Client: My target is bacterial uroporphyrin-III C-methyltransferase, and the site centers on a helix arginine that both chains of my antibody Fv touch.

Target: MFKVQRIYDFKPTEQECAVFVDRLYPRGVTKEKFSRCRWLKEVCPSRELRRFYHENPQQNYPEFVLRYRSELTNAAQRQALAELKRLEKRHSHITLLTAVKDVRHSHIPVLLQALADSE

Starting design: VH: QVQLVESGGGVVRPGRSLRLSCAASGFTFSNYSMNWVRQAPGKGLEWVAYISPGLGNKYYRDSVKGRFTISRDDSKNTLYLQMNSLRTEDTAVYYCARLTLVGNSGDPGDAATLVWGLGTTVTVSS VL: DIVMTQSPLSLSVTPGEPASISCRSSQSLLDRYGDNYLDWYLQKPGHSPQLLIYLASNRFSGVPDRFSGSGSGTEYTLKISRVEAEDVGVYYCMQDFDPFYTFGQGTKLEIK

The predicted pose of the binder on its target:
Amino acid sequence: MFKVQRIYDFKPTEQECAVFVDRLYPRGVTKEKFSRCRWLKEVCPSRELRRFYHENPQQNYPEFVLRYRSELTNAAQRQALAELKRLEKRHSHITLLTAVKDVRHSHIPVLLQALADSE
Amino acid sequence: QVQLVESGGGVVRPGRSLRLSCAASGFTFSNYSMNWVRQAPGKGLEWVAYISPGLGNKYYRDSVKGRFTISRDDSKNTLYLQMNSLRTEDTAVYYCARLTLVGNSGDPGDAATLVWGLGTTVTVSS
Amino acid sequence: DIVMTQSPLSLSVTPGEPASISCRSSQSLLDRYGDNYLDWYLQKPGHSPQLLIYLASNRFSGVPDRFSGSGSGTEYTLKISRVEAEDVGVYYCMQDFDPFYTFGQGTKLEIK
């Protein structure tokens, strides 16, 4: 099972497996707090695609979704998805952490769908 | 105390069906992935099927895909294995198992007490 | 599937002496975070398997400290520093990497 939480609300426990799934280090998060989670950059949208999205987020989001879904089919991204599935298998519950404020209009919904579709 | 108890085994002819059940107690069943593992007489352990928590993903070893169906009822703390089109090669003791890593999962249950059931025997012979 | 190969398949040990069991995987079980997805189980005669070691080297709760695990990548070892009578049974390594679980053939440990 995959859960989503903002890293700023994250309260690490010994029993929780948490994976940060943004490309950039989260501003204002201490080294100690960030050490309590894993970081998987390879599942993130490309730098080019992030730049395209941030130029006009509302207008570009539909195209961002299509292009990110396509990027997730590449070899490195398929391997990263398999790594998340391996962690889910071992921990039963995985918390995906993000610094994104508007999770519903981010890469997260696309990532969750790709995890649900993969074997 | 953690407990897994299998039932539903028996002696059947090839091509028939059996439904195995596993009753869980002593832990929050709905939080854990669950597995079936089998052991043929005088042989080693062989993983059969996996189901994630909730309405999650199901996975099967290749030799049982399309014939076996794993399922769970979290309201009854029960794991199931529907075994159709049984073959002689399916003859084994079937264990219900929680194979989740204890140190990083959300349940304080003691895996050393009972992560595996006692097993139920399925014999497929003509 | 990842093939797990144990050695030896049978081991006869004098009580109080050490024992060592090897497990080799057909591909690396090491992830990018430094975890080796290899667990060790003991199946005592007439019983279901019990977890001994998880993630190659971590002793599970209640397991005596005479048991230890080591290794990385494709090579793993379970050691018993001083074998006792209650240690008899079949030892299995299990990979939890990809695509799903596979077990080694088992190593039967007996007392001389």

Consultant: That is R90. I write target residues without a prefix and mark the antibody's heavy and light chains H: and L:, numbering sequentially along each chain. Every structure here is predicted, and every outcome comes from comparing computed interfaces, not from measurement. Each variant is built on, and judged against, the best design so far, called the template.

Client: L:R32 in CDR-L1 lies against L40 and E83 and forms salt bridges with E42 and E83. Would L:R32K be a gain or a loss for binding?

Consultant: A large predicted loss, with no reliable placement on the target. Lysine keeps the charge, so bridging these glutamates probably depends on arginine's reach and broad guanidinium group.

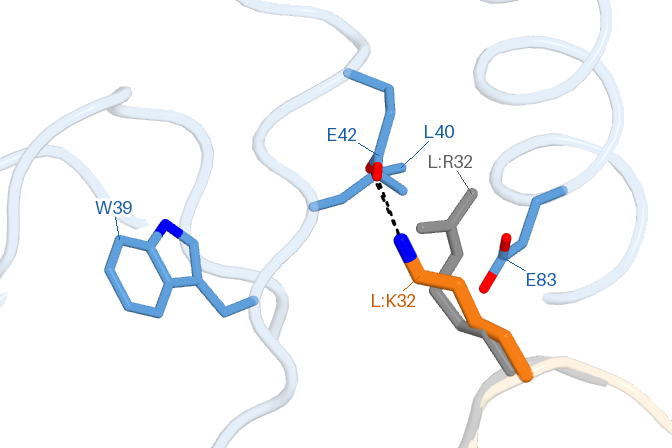
L:R32K near W39, L40, E42 and E83, with the old side chain gray, the new one orange and target residues blue. These views use one predicted model apiece and draw its polar contacts as dashes; a bond that most other predictions lack is treated as absent in the text.

Client: L:F97 in CDR-L3 rests on R86. In the model, does L:F97E tighten or loosen the complex?

Consultant: It loosens the modelled complex greatly, leaving the pose uncertain. Glutamate could pair with arginine in principle, but this spot seems to prefer a flat, nonpolar ring against it.

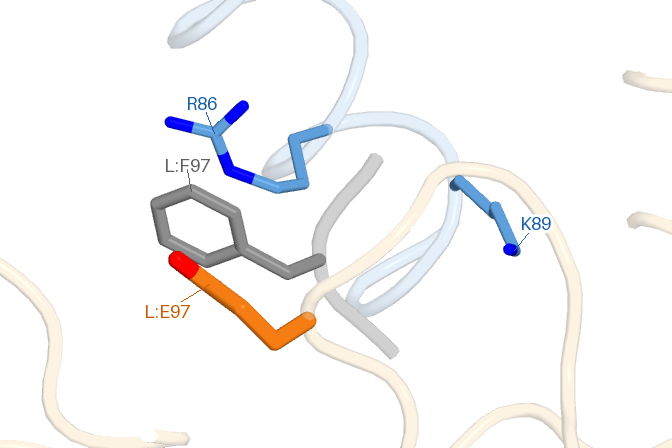
L:F97E with target residues R86 and K89.

Client: In CDR-H3, H:T100 leans on H91, while H:S105 has no lasting contact. Would ordering H:T100V and H:S105T, plus L:F97L beside R86, give me a better binder?

Consultant: No, a worse binder is predicted, without a dependable pose. Losing the threonine hydroxyl or the aromatic ring may matter, but the effects cannot be separated.

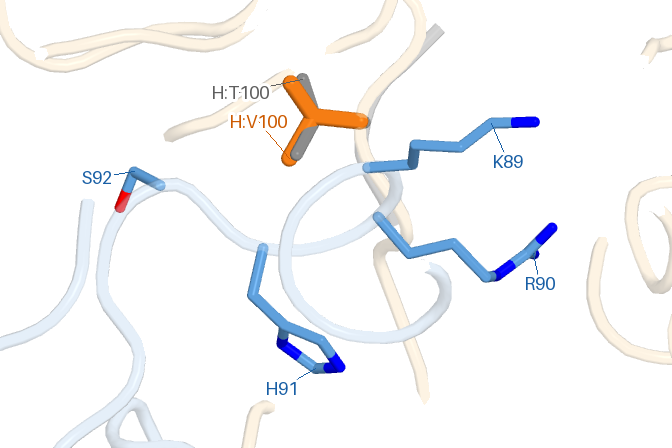
H:T100V with target residues K89, R90, H91 and S92.

Client: H:L101 touches R90 and shares a backbone hydrogen bond with it, L:R32 bridges the glutamates, and L:Y37 lies against R86 and R90. Quick question: do H:L101I, L:R32I and L:Y37D together improve binding?

Consultant: No, predicted binding is far worse, and no clear pose emerges. Removing the arginine's charge and the tyrosine's ring could each hurt, though neither is isolated here.

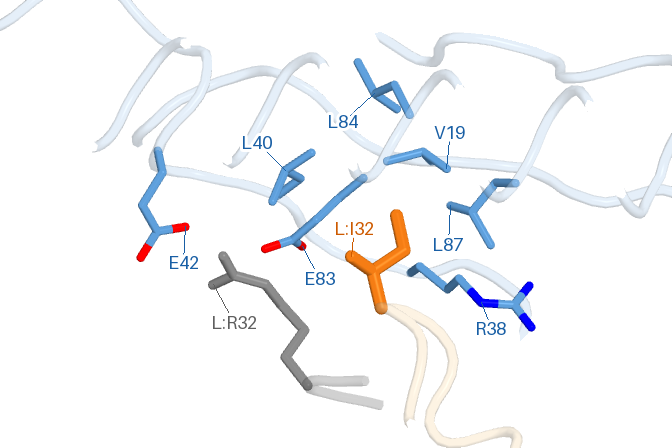
L:R32I with target residues V19, R38, L40, E42, E83, L84 and L87.

Client: L:D98 in CDR-L3 has no consistent target contact in this template. Would L:D98W be a gain or a loss?

Consultant: A large computed loss, with the docking unresolved. The old contacts don't explain it; tryptophan may simply be too bulky for this loop.

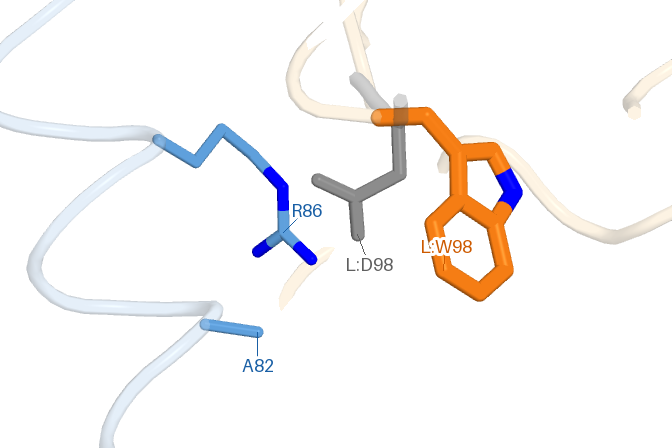
L:D98W with target residues A82 and R86.

Client: In CDR-H1, H:N31 touches H93 and makes a backbone hydrogen bond to it, while H:S33 bonds to S92 through backbone and side chain. Does H:N31R with H:S33E tighten or loosen the complex?

Consultant: It loosens the predicted complex sharply, and no trustworthy pose remains. Long, charged side chains may prevent the close approach that backbone bonds need, but either replacement could be responsible.

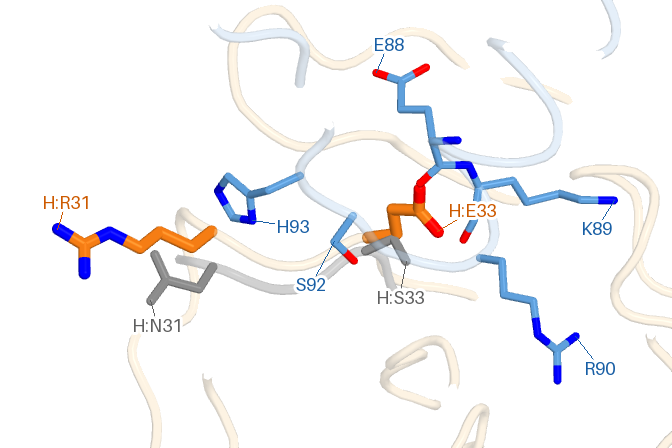
H:N31R and H:S33E with target residues E88, K89, R90, S92 and H93.

Client: H:G106 in CDR-H3 only grazes Q15. Would ordering H:G106T give me a better binder than I have now?

Consultant: Yes, a better binder is predicted, and it becomes the template. The threonine has no persistent target contact, so contacts don't explain the gain. It might restrain a loop that glycine leaves flexible.

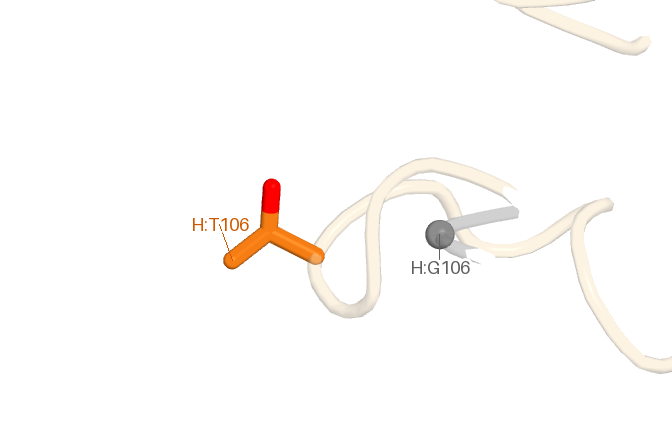
H:G106T, with no target residue near enough to draw.

Client: L:D96 in CDR-L3 forms salt bridges with K89 and R90 and a backbone hydrogen bond to K89. Does L:D96R make the antibody bind better?

Consultant: No, it is predicted to bind far worse, with no settled pose. The reversal puts a positive charge beside positive target residues, probably turning attraction into repulsion.

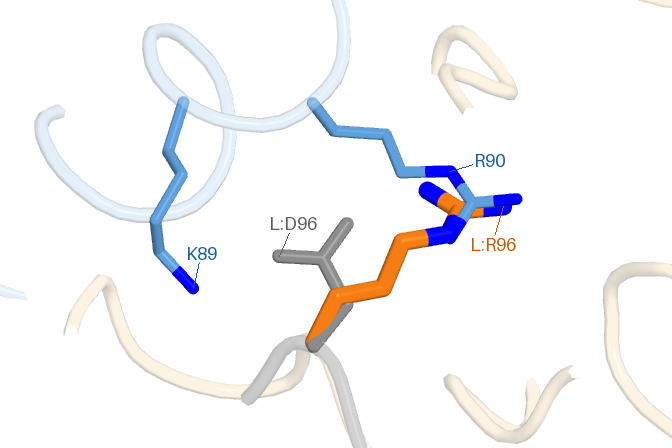
L:D96R with target residues K89 and R90.

Client: H:L101 in CDR-H3 sits against R90. Would H:L101V be a gain or a loss?

Consultant: A predicted gain, carried into the template. Valine still touches R90, and H:N104 gains hydrogen bonds to the backbones of C17 and H93. The H:S33 side-chain bond to S92 goes, as does a salt bridge to R86 that L:D98 makes in the preceding template. The shorter side chain may let the loop settle differently.

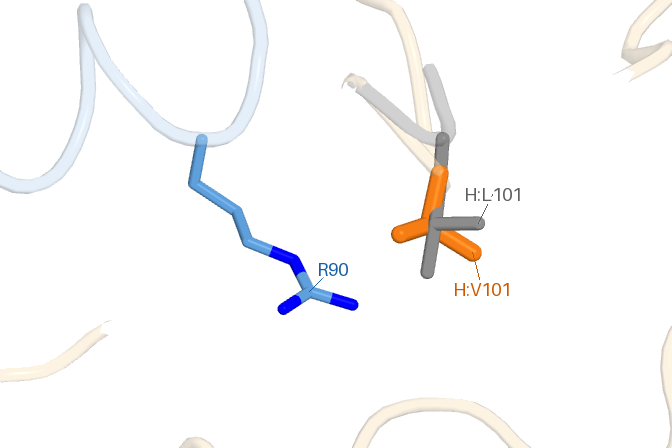
H:L101V with target residue R90.

Client: H:Y32 skims S92, L:F100 skims K89, and L:F97 rests on R86, now with a backbone hydrogen bond too. Do H:Y32A, L:F97Y and L:F100M together tighten or loosen the complex?

Consultant: They loosen the modelled complex severely, leaving no reliable contacts to read. The added hydroxyl might fit poorly near R86, but the other replacements remove rings that could support their loops.

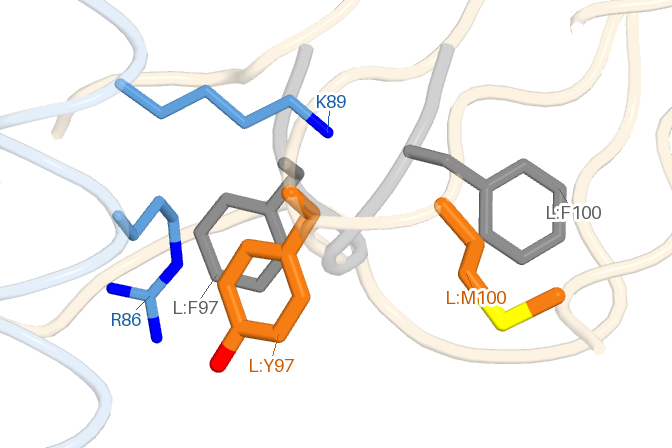
L:F97Y and L:F100M with target residues R86 and K89.

Client: Would ordering H:Y32N alone, at that faint CDR-H1 contact with S92, give me a better binder?

Consultant: No, a much worse binder is expected, and its placement is uncertain. Such a light contact doesn't explain the drop, so the position may influence the loop's shape.

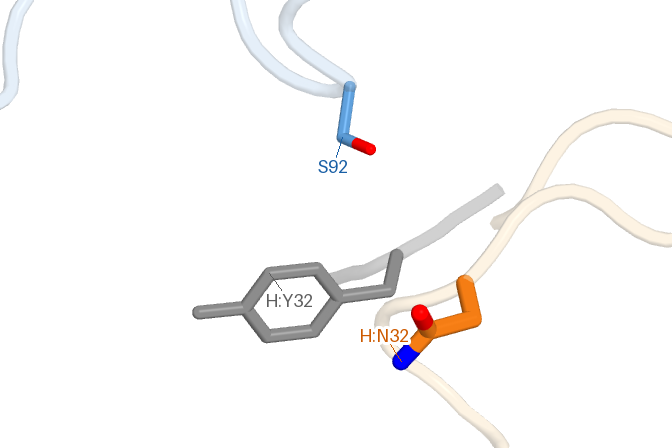
H:Y32N with target residue S92.

Client: H:N57 in CDR-H2 brushes K85, E88, L115 and S118, and L:D98 now makes a backbone hydrogen bond to K89. Does H:N57T with L:D98A improve binding?

Consultant: Yes, predicted binding goes up greatly, and both join the template. H:T57 lies against K85 and hydrogen-bonds to it, L:A98 keeps the backbone bond, and H:Y59 gains contact with K89. H:N104 loses its bonds to C17 and H93. Threonine may turn a glancing contact into a defined one, while alanine suffices for a backbone interaction, but neither can take sole credit.

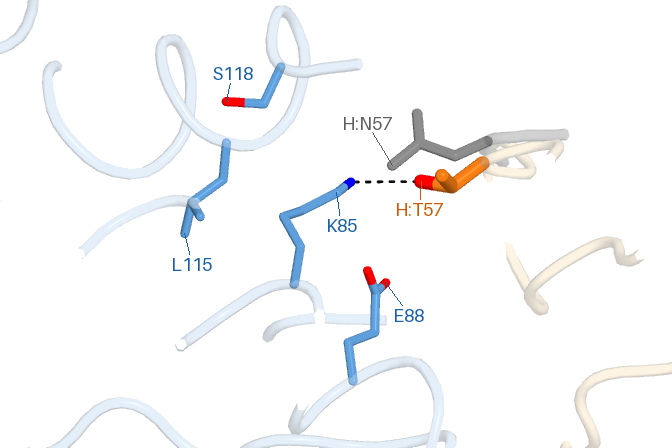
H:N57T with target residues K85, E88, L115 and S118.

Client: L:Y33 in CDR-L1 lies on R38 and hydrogen-bonds to the backbone of W39. Would L:Y33T be a gain or a loss?

Consultant: A large predicted loss. Threonine hydrogen-bonds to R38 instead, and L:R32 shifts its packing from L40 to E42. The hydrogen bonds from H:T57 to K85 and L:D96 to K89 also disappear. Tyrosine's reach probably helps seat the whole antibody.

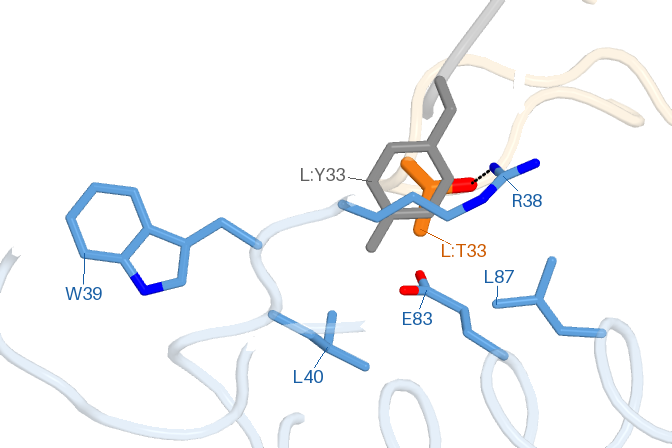
L:Y33T with target residues R38, W39, L40, E83 and L87.

Client: H:Y32 still only grazes S92. In the model, does H:Y32R tighten or loosen the complex?

Consultant: It loosens the modelled complex greatly. Arginine presses against S92, but neighboring H:N31 loses its backbone bond to H93. The added contact may come at the price of displacing the loop.

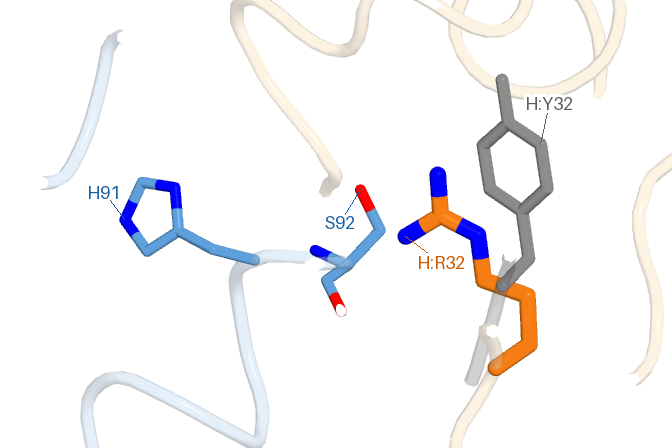
H:Y32R with target residues H91 and S92.

Client: H:L114 in CDR-H3 has no stable target contact, while H:Y32 and L:F100 just reach S92 and K89, respectively. Would ordering H:Y32G, H:L114Y and L:F100T together give me a better binder?

Consultant: Yes, a better binder is predicted, and this variant becomes the template. H:Y114 hydrogen-bonds to R90, and H:V101 gains a backbone-to-backbone bond with it. H:G32 still grazes S92, and L:T100 has no regular contact. Closer engagement of R90 may help, and glycine may allow a loop shape that asparagine and arginine disfavor, but no replacement is isolated.

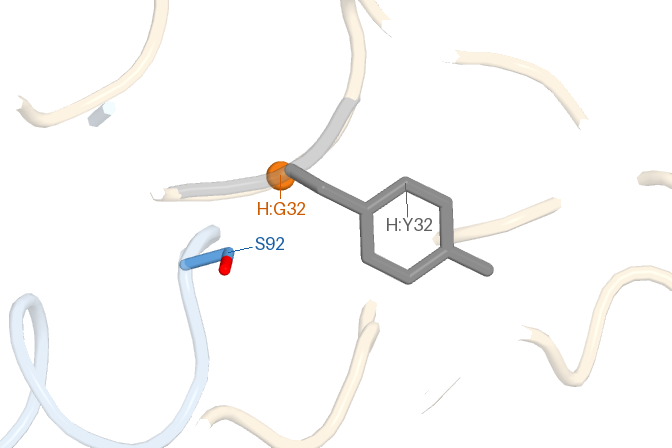
H:Y32G with target residue S92.

Client: Given that hydrogen bond from H:Y114 to R90, does H:Y114E make the antibody bind better?

Consultant: No, predicted binding stays about the same, so the template keeps tyrosine. Glutamate finds no steady partner. Also gone are the H:V101 backbone bond to R90, an H:T100 hydrogen bond to S92 and H:T57's contact with E119. Those losses don't explain an even result, which suggests the tyrosine's bond is dispensable.

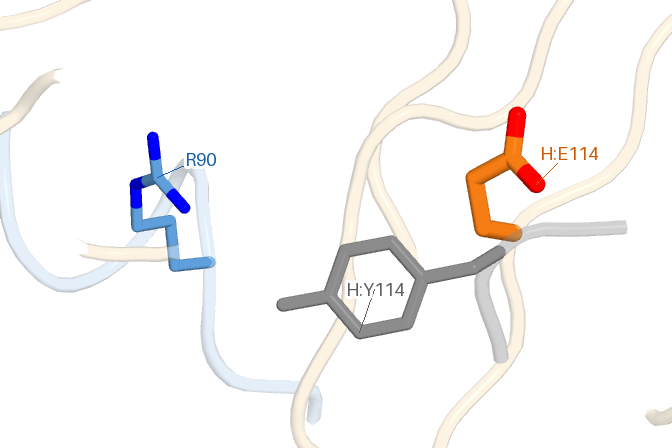
H:Y114E with target residue R90.

Client: H:N31 has its backbone bond to H93, and L:D35 in CDR-L1 forms a salt bridge with R38. Would H:N31T with L:D35R be a gain or a loss?

Consultant: A large computed loss. H:T31 only brushes S92, and L:R35 sits close to the similarly charged R38. L:Y33 gains contact with E83, but the negative L:D31 also approaches that glutamate. H:S33 and H:T100 lose their bonds to S92, and H:T57 leaves E119. Repulsion is a plausible cause, though the heavy-chain replacement may contribute.

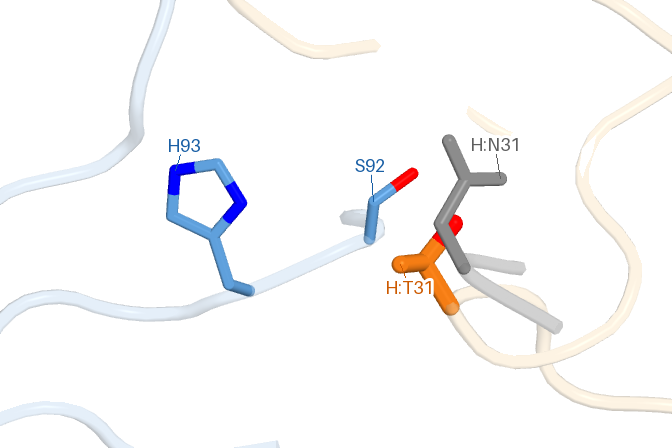
H:N31T with target residues S92 and H93.

Client: Which design ranks highest overall?

Consultant: The one carrying H:Y32G, H:N57T, H:L101V, H:G106T, H:L114Y, L:D98A and L:F100T. It is predicted to bind far better than the start, with a confidently modelled interface.

Its sequence: VH: QVQLVESGGGVVRPGRSLRLSCAASGFTFSNGSMNWVRQAPGKGLEWVAYISPGLGTKYYRDSVKGRFTISRDDSKNTLYLQMNSLRTEDTAVYYCARLTVVGNSTDPGDAATYVWGLGTTVTVSS VL: DIVMTQSPLSLSVTPGEPASISCRSSQSLLDRYGDNYLDWYLQKPGHSPQLLIYLASNRFSGVPDRFSGSGSGTEYTLKISRVEAEDVGVYYCMQDFAPTYTFGQGTKLEIK

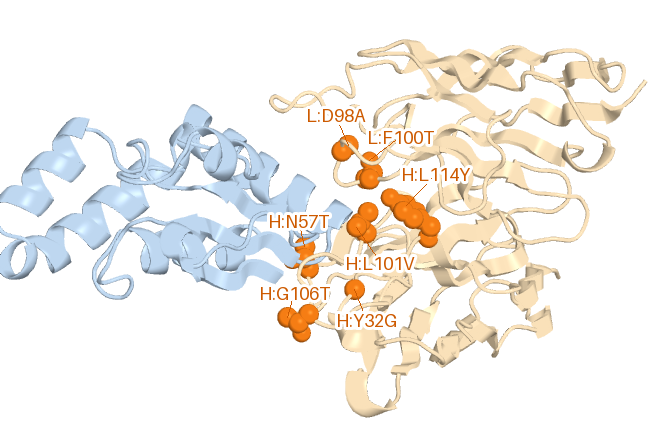
The whole final complex, with the target pale blue, the binder pale orange and side chains that differ from the start as orange spheres.

Client: What does this target want from a binder?

Consultant: The predictions favor acidic and aromatic side chains around the basic helix face of R86, K89 and R90. L:D39 and L:D96 pair with R90, L:Y37 and L:F97 lay their rings against the arginines, and H:Y50, H:Y59 and L:Y101 meet K89. Next to that face, they favor arginine at L:32 for E42 and E83, tyrosine at L:33 for R38 and the W39 backbone, and probably aspartate at L:35 for R38.

In the heavy chain, they favor keeping H:N31 and H:S33 close enough for backbone bonds to H93 and S92, with valine at H:101 and threonine at H:106. Threonine at H:57 with alanine at L:98 is supported only as a pair, and glycine at H:32 with threonine at L:100 only alongside the replacement at H:114, where tyrosine and glutamate fare alike.

They argue against positive charges facing K89, R90 or R38, tryptophan at L:98, asparagine or arginine at H:32, and trading the rings at L:33 and L:97 for smaller polar groups. Even a swap that keeps the charge, such as lysine at L:32, is disfavored where the side chain's shape appears to matter.